# Mutating an antibody Fv against an SMI1/KNR4 family protein

Target, an SMI1/KNR4 family protein from Cyanophyceae: MKWNWNTPAWETPIGLADGVELFCLPGSIVPEEGWPDTFWRHVSERHLLLGVEAQRVIRLFRELEPGESARCHFPPWGLAFYEWDTLLFAATLCYECNNAYIYTAQGKELRAFDPAGPNAARLRDVLKQHLPL

Starting Fv: VH: EVQLVQSGAEVKKPGSSVKVSCKASGGRFRFSSISWVRQAPGQGLEWMGGIITPIDYTNYAQKFQGRVTITADESTSTAYMELSSLRSEDTAVYYCARKDVLTPEGFDSWGQGTLVTVSS VL: NFMLTQPHSVSESPGKTVTISCTRSSGSIGDDYVYWYQQRPGSAPTTVIYRNDQRASGVPDRFSGSIDSSSNSASLTISGLKTEDEADYYCQSLDFSVRVVVFGGGTKLTVL

Backbone model:
Amino acid sequence: MKWNWNTPAWETPIGLADGVELFCLPGSIVPEEGWPDTFWRHVSERHLLLGVEAQRVIRLFRELEPGESARCHFPPWGLAFYEWDTLLFAATLCYECNNAYIYTAQGKELRAFDPAGPNAARLRDVLKQHLPL
Amino acid sequence: EVQLVQSGAEVKKPGSSVKVSCKASGGRFRFSSISWVRQAPGQGLEWMGGIITPIDYTNYAQKFQGRVTITADESTSTAYMELSSLRSEDTAVYYCARKDVLTPEGFDSWGQGTLVTVSS
Amino acid sequence: NFMLTQPHSVSESPGKTVTISCTRSSGSIGDDYVYWYQQRPGSAPTTVIYRNDQRASGVPDRFSGSIDSSSNSASLTISGLKTEDEADYYCQSLDFSVRVVVFGGGTKLTVL
């Protein structure tokens, strides 16, 4: 992908991903200070996907339908994307707030999505399948 | 700066097990990929396996599958490698090596090595 | 599943240039990153080159790495050889399909 000031922080790195860890969060605002250490203290109930299951989640996340973000962010779930043993980025997902925060070494970025979209619904189903409610 | 300090040399009999520790100084253990690499006398480097601490994922070279167990303890910032059913050909220096999962560089820290001697 | 083959030894005079090859037995050398390590006797290895051609911190610019798809190999090149460059050198790559690390057999560099 050519260099572009407007390129979303997740878009280039996700193309390298070959593994995805699904995880639970307490559903409260996650601190960004001290990334990744402070953020990771709030992560629980983790499930690593590899192979075809990981590729499915990667595609669903990439293709989340656009939407309009509410002002809240109370994520019960998150995703961490890996290339082998390199953490590319993490995302915290809030279906009630129509948004995800993307965490990288460069900081935090907001991504709005439509929680009623078909890819968003399928991703929610994968999260429910592997993580306790 | 992360430094890796390994446990001391060991002399073992065939058929026994050895557990080597690798303690990280500097408190950045959680975001590490820790590999174990051994080197028999006069021989090259041989990767045995590794653990990715943030996701608790382990993988082993096929040659060691079933004989090696790699674990990590975040509370003590220590990784462990246990090799069972020891044979004389397991005599080697065992290194731990660390990669930070947030950077693209290879192993950025190596332990001092632990000599394990297996003799009857 | 693949092996990395290095020459057993190489030698060259101070001030000259040496190239150490690392040939991949199956699949493409370009499929996975190549790393190079230096190991002096009695010491742990240290990283010289990462991700094919990037020098690790503190490594002199006379060390360089490259990839050659036509010979399916990687190369470590050391110019302006110095006696302190005398060491064993290992290439390393990843077998991404089974998530294992593969080391080359090592090359003993002698500076005469």

Numbering runs sequentially along each chain and follows no antibody scheme. Binder residues are marked VH or VL, and unmarked residues belong to the target. All structures and effects on binding described here were computed, not measured.

## The site

The starting Fv sat over the target's Tyr82 to Leu87 segment, where Trp84 and Asp85 form a short loop between strands. CDR-L3 met Trp84 and Asp18, while all three VH CDRs converged on Asp85. VH also covered the strand residue Leu48, nearby Leu50, and the helical residues Pro36 and Trp40.

Each mutant was built on the best design so far, called the baseline, and compared with it.

## Around Trp84 and Asp85, and the periphery

With VL Asn52→Asp, the complex was predicted to be far less stable. The asparagine, in CDR-L2, had no lasting contact with the target, and the mutant could not be placed reliably. The mutation added a negative charge with little change in shape, but the contacts did not explain the loss.

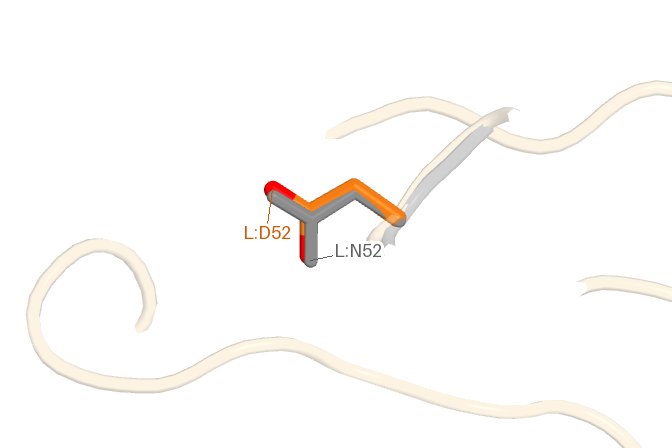
VL Asn52→Asp overlaid on the baseline pose, with the old side chain gray and the new one orange; target residues, blue in other close-ups, are too distant to appear. These views use one predicted model apiece and draw its polar contacts as dashes; the text follows the consensus of the predictions, so the two can differ.

VH Ser33→Asn made the modelled Fv bind far worse. This CDR-H1 serine had rested against Asp85 and hydrogen-bonded to it, and no dependable pose emerged for the mutant. Asparagine can also donate hydrogen bonds, so its greater bulk may have been the difficulty.

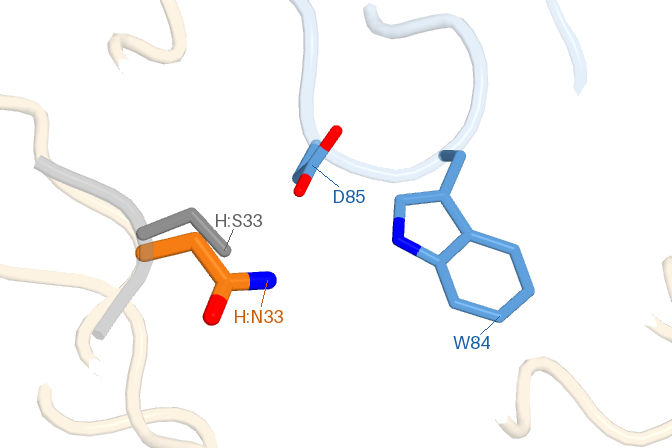
VH Ser33→Asn overlaid on the baseline pose, beside target Trp84 and Asp85.

Swapping in VH Glu105→Leu left a much weaker predicted binder. The CDR-H3 glutamate had made no persistent target contact, yet with leucine the binding mode became uncertain. No lost contact accounted for this, although replacing a charge with a hydrophobic group might have disturbed the loop.

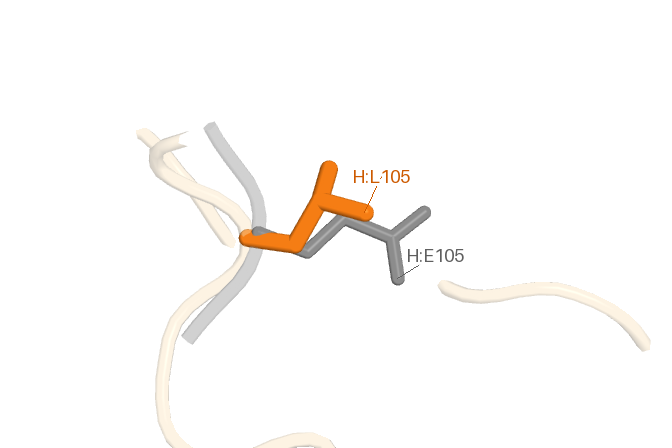
VH Glu105→Leu overlaid on the baseline pose, with no target residue near enough to show.

VL Leu94→Phe against the baseline gave a large computed advantage to the baseline. The CDR-L3 leucine had packed against Trp84, whereas the mutant found no convincing placement. An aromatic ring is ordinarily a reasonable partner for tryptophan, so the cause was unclear.

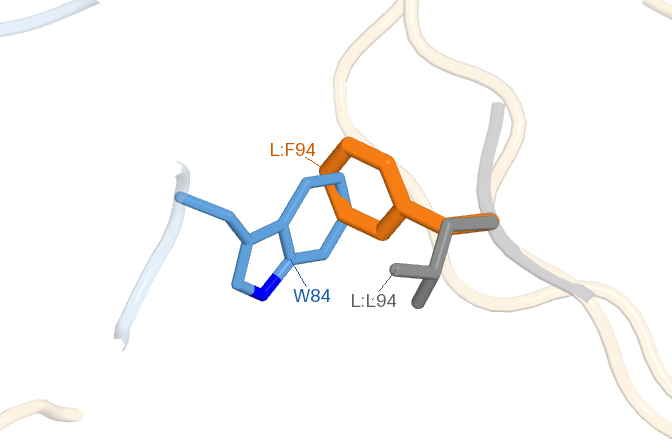
VL Leu94→Phe overlaid on the baseline pose, next to target Trp84.

VH Lys99→Arg seemed to diminish predicted affinity sharply. From CDR-H3, the lysine had lain against Asp85, formed a salt bridge with it and hydrogen-bonded to Thr86. Arginine kept the charge but gave no reliable complex, suggesting that its broad guanidinium group fitted poorly where the compact amine had sat.

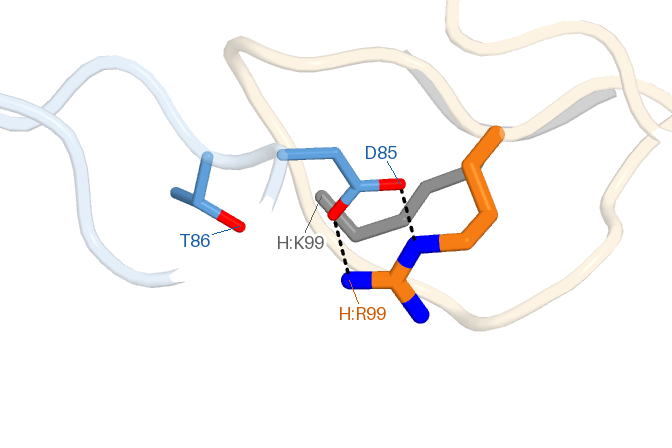
VH Lys99→Arg with target Asp85 and Thr86.

## CDR-L3 and Asp18

Once the binder acquired VL Phe96→Tyr, the complex was predicted to be more stable. The ring still packed against Asp18, Glu83 and Trp84, and the tyrosine added a hydrogen bond to Asp18. Offering a hydroxyl to an acidic surface without giving up packing plausibly explained the gain. This mutant replaced the starting Fv as the baseline.

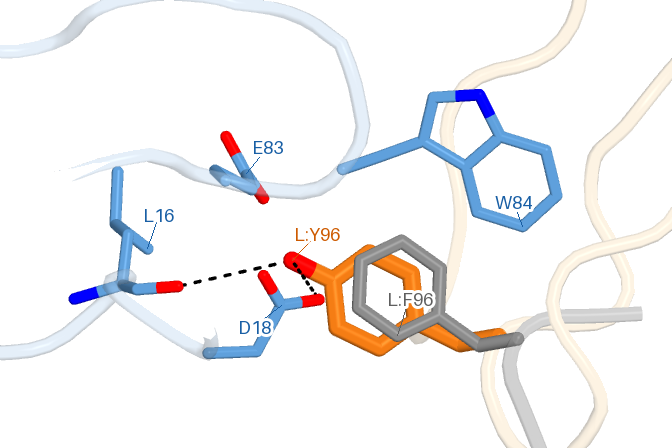
VL Phe96→Tyr among target Leu16, Asp18, Glu83 and Trp84.

VL Arg99→Phe made computed binding far worse. The arginine had paired with Asp18 in a salt bridge while lying against Leu50 and Trp84, and the mutant had no trustworthy pose. Phenylalanine offers a flat surface but no charge, so it probably could not stand in as a partner for Asp18.

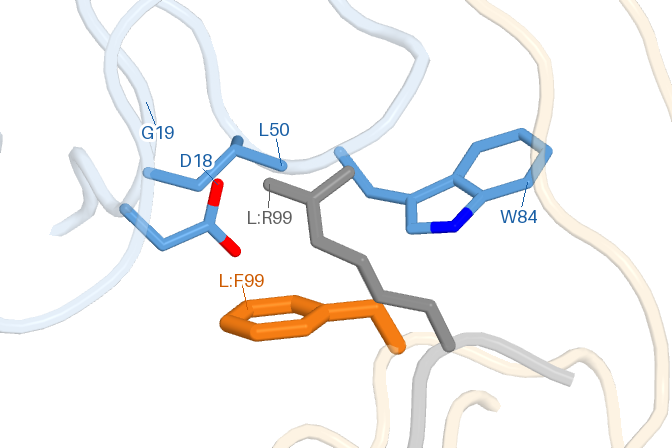
VL Arg99→Phe with target Asp18, Gly19, Leu50 and Trp84.

## CDR-H2 and CDR-L2

Introducing VH Tyr57→Phe left the Fv a far weaker binder in the prediction. Both rings packed against Leu48 and Leu50, and the only contact lost was elsewhere, between VH Phe31 and Asp37. The hydroxyl appeared to matter, though the local contacts did not show why.

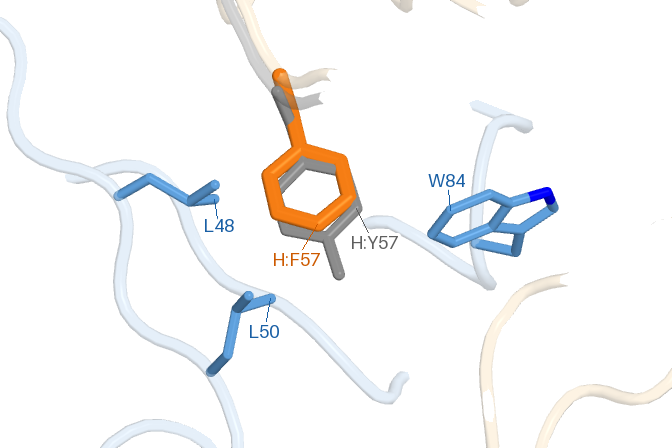
VH Tyr57→Phe with target Leu48, Leu50 and Trp84.

Between VH Thr53→Ile and the baseline, the predicted advantage went to the mutant. Neither residue held a steady contact with the target, so any effect was presumably indirect, perhaps through the shape of CDR-H2. The mutation was carried forward.

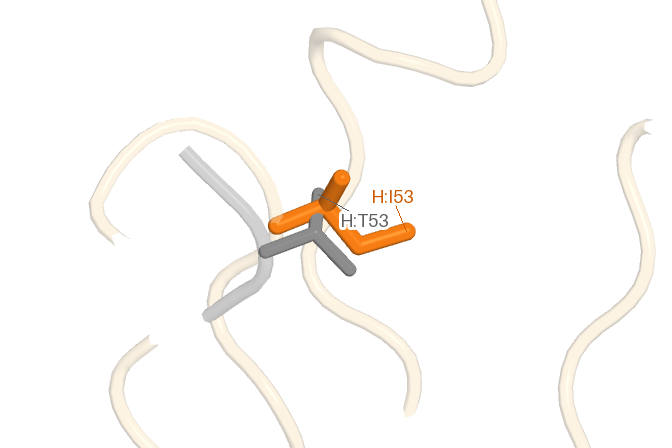
VH Thr53→Ile, with no target residue close enough to draw.

Together, VH Pro54→Ile and VL Asn52→Asp appeared to enhance modelled affinity. VH Ile54 kept the backbone hydrogen bond to Arg46 and added hydrophobic packing against Trp40 and Tyr82. VL Asp52 formed a salt bridge with Lys2, which also came to rest against VL Tyr33. Meanwhile, VH Ser33 let go of Asp85, and VH Ile55 of Glu21.

Both mutations entered the baseline. VL Asn52→Asp had fared very badly alone in the starting Fv, so its effect apparently depended on the background. VH Pro54→Ile was never tried alone, and the gain could not be assigned to either.

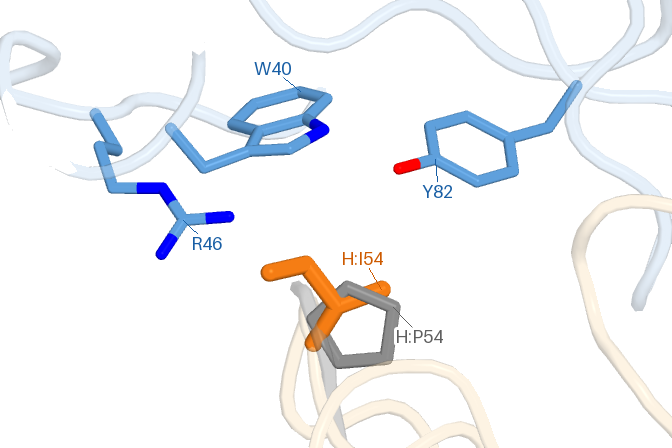
VH Pro54→Ile with target Trp40, Arg46 and Tyr82.

## The Pro36 helix and the leucine patch

With VH Arg28→Val, the complex was expected to be less stable. This CDR-H1 arginine had packed against Pro36 in the baseline, whereas valine touched Asp37. VH Val101 gained contact with Asp85, but VH Tyr57 left Leu48, and VH Lys99 lost its hydrogen bonds to Thr86 and the Asp85 backbone. The shorter side chain may have let VH settle differently across the site.

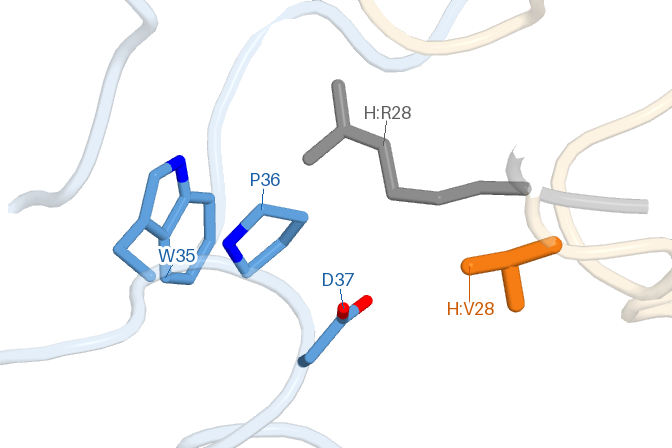
VH Arg28→Val with target Trp35, Pro36 and Asp37.

The pair VH Phe31→His and VH Tyr57→Leu made predicted binding far worse. The histidine kept Pro36 and hydrogen-bonded to Asp37 but gave up Trp40, while the leucine kept Leu48 and no longer reached Leu50. Elsewhere, VH Asn59 gained a hydrogen bond to Trp84, and VH Val101 shifted its packing from Leu87 to Asp85. VH Arg28 came off Pro36, and VH Lys99 lost its bond to the Asp85 backbone. The new polar contacts apparently did not repay the lost aromatic packing, though neither mutation could be blamed separately.

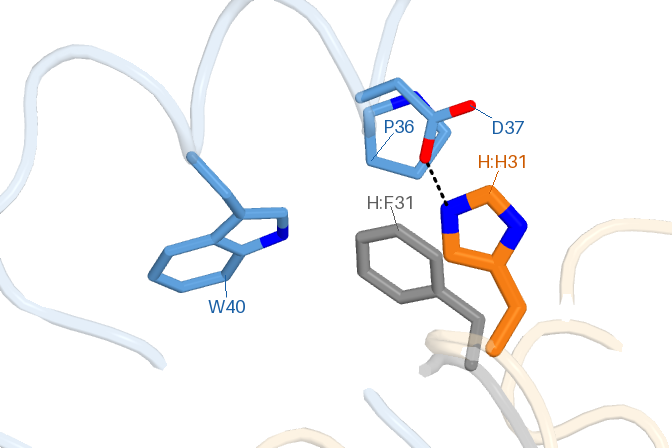
VH Phe31→His with target Pro36, Asp37 and Trp40.

## The VL face at Lys2, Asp18 and Trp84

Swapping in VL Leu94→Tyr left an about equally good predicted binder, and the baseline kept leucine. Tyrosine packed against Trp84 as leucine had. Bulk alone was therefore an unlikely explanation for the earlier phenylalanine result, and either the hydroxyl or the changed background could have made the difference.

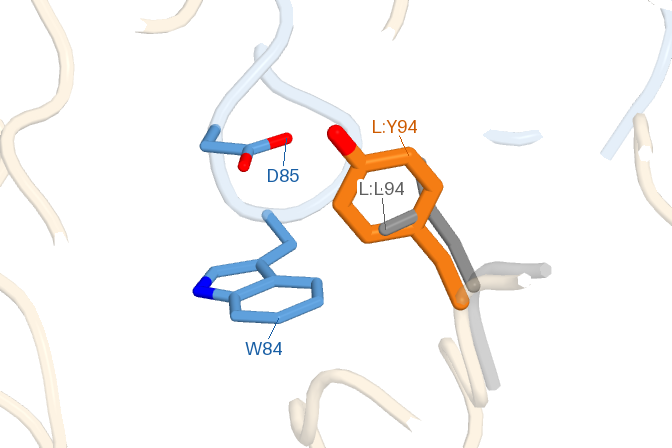
VL Leu94→Tyr with target Trp84 and Asp85.

When VL Asp52→Lys plus VL Asp95→Thr was set against the baseline, computed binding favored the baseline. The charge reversal removed the salt bridge to Lys2, which also lost its packing with VL Tyr33 and a hydrogen bond to the VL Gly30 backbone. VL Asp95 had only grazed Trp84, and neither new side chain engaged the target. VH Ile52 parted from Trp84, although VH Ser33 regained Asp85 and VH Ile55 regained Glu21. Releasing Lys2 was a plausible cause, but the mutations were not tested apart.

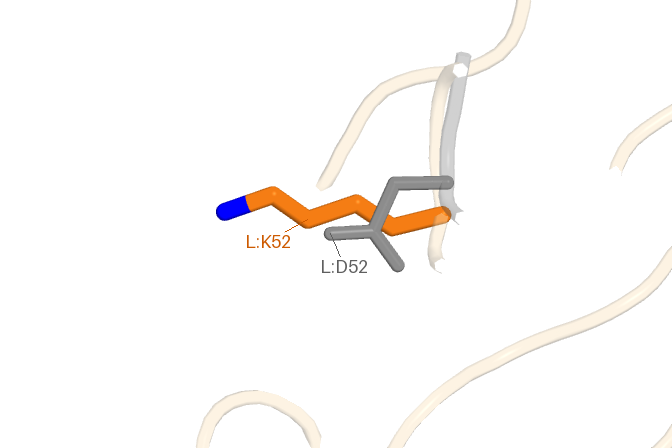
VL Asp52→Lys, with the baseline binder overlaid on the mutant pose and no target residue in range.

VL Phe96 was restored by VL Tyr96→Phe, alongside VL Arg99→Tyr, and the pair seemed to diminish predicted affinity greatly. The phenylalanine kept Glu83 and Trp84 but lost the baseline's contact with Met1. VL Tyr99 still lay against Trp84, without the arginine's salt bridge to Asp18 or hydrogen bond to its backbone. VH Ser33 returned to Asp85 and VL Val101 met Trp84, while the hydrogen bonds from VH Lys99 to the Asp85 backbone and from VL Gly30 to Lys2 disappeared. The result fitted a need for charge opposite Asp18, as VL Arg99→Phe had suggested, but undoing the earlier gain at VL position 96 may also have contributed.

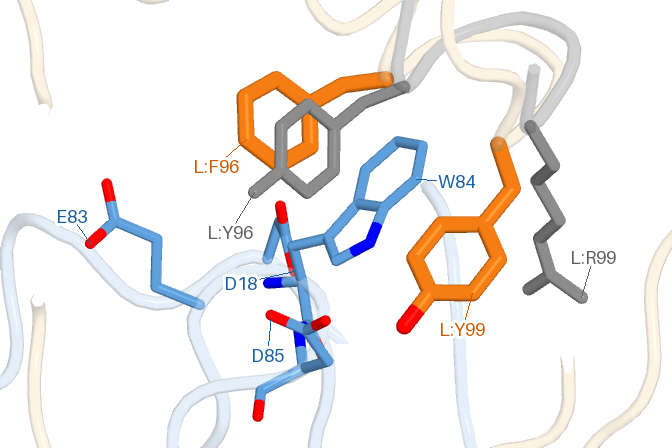
VL Tyr96→Phe and VL Arg99→Tyr, with the baseline binder overlaid on the mutant pose, near target Asp18, Glu83, Trp84 and Asp85.

## The whole interface

Best design overall: VH: EVQLVQSGAEVKKPGSSVKVSCKASGGRFRFSSISWVRQAPGQGLEWMGGIIIIIDYTNYAQKFQGRVTITADESTSTAYMELSSLRSEDTAVYYCARKDVLTPEGFDSWGQGTLVTVSS VL: NFMLTQPHSVSESPGKTVTISCTRSSGSIGDDYVYWYQQRPGSAPTTVIYRDDQRASGVPDRFSGSIDSSSNSASLTISGLKTEDEADYYCQSLDYSVRVVVFGGGTKLTVL

This Fv carried VH Thr53→Ile, VH Pro54→Ile, VL Asn52→Asp and VL Phe96→Tyr. It was predicted to bind far better than the starting Fv, and its interface was modelled with confidence.

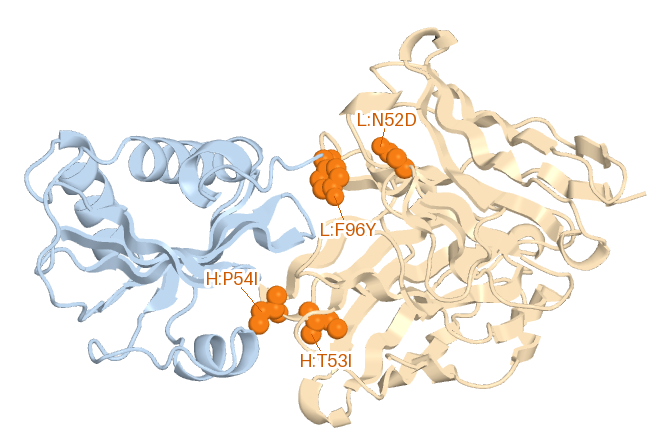
The final complex, with the target pale blue, the binder pale orange and the side chains that differ from the start as orange spheres.

The predictions favored a binder that met the target's acids with particular basic side chains: VH Lys99 at Asp85 and Thr86, and VL Arg99 at Asp18. Trp84 was enclosed by VH Trp47, VH Ile52 and CDR-L3, where VL position 94 accepted leucine or, in the final background, tyrosine. Tyrosine was preferred to phenylalanine at VL position 96, although its hydrogen bond to Asp18 did not persist in the final model.

Across the hydrophobic surface, the favored design placed aromatic rings at VH Phe31, against Pro36 and Trp40, and at VH Tyr57, against Leu48 and Leu50, with the long VH Arg28 also on Pro36. Isoleucine was preferred at VH position 53 despite making no steady contact. VH Ile54 against Trp40 and Tyr82 was favored jointly with an acidic VL Asp52 facing Lys2.

The predictions argued against aromatic replacements for VL Arg99, asparagine for VH Ser33 and leucine for VH Glu105, even though that glutamate had no lasting target contact. They also warned against assuming that conservative mutations were safe, since VH Lys99→Arg and VH Tyr57→Phe each brought a large loss in computed binding.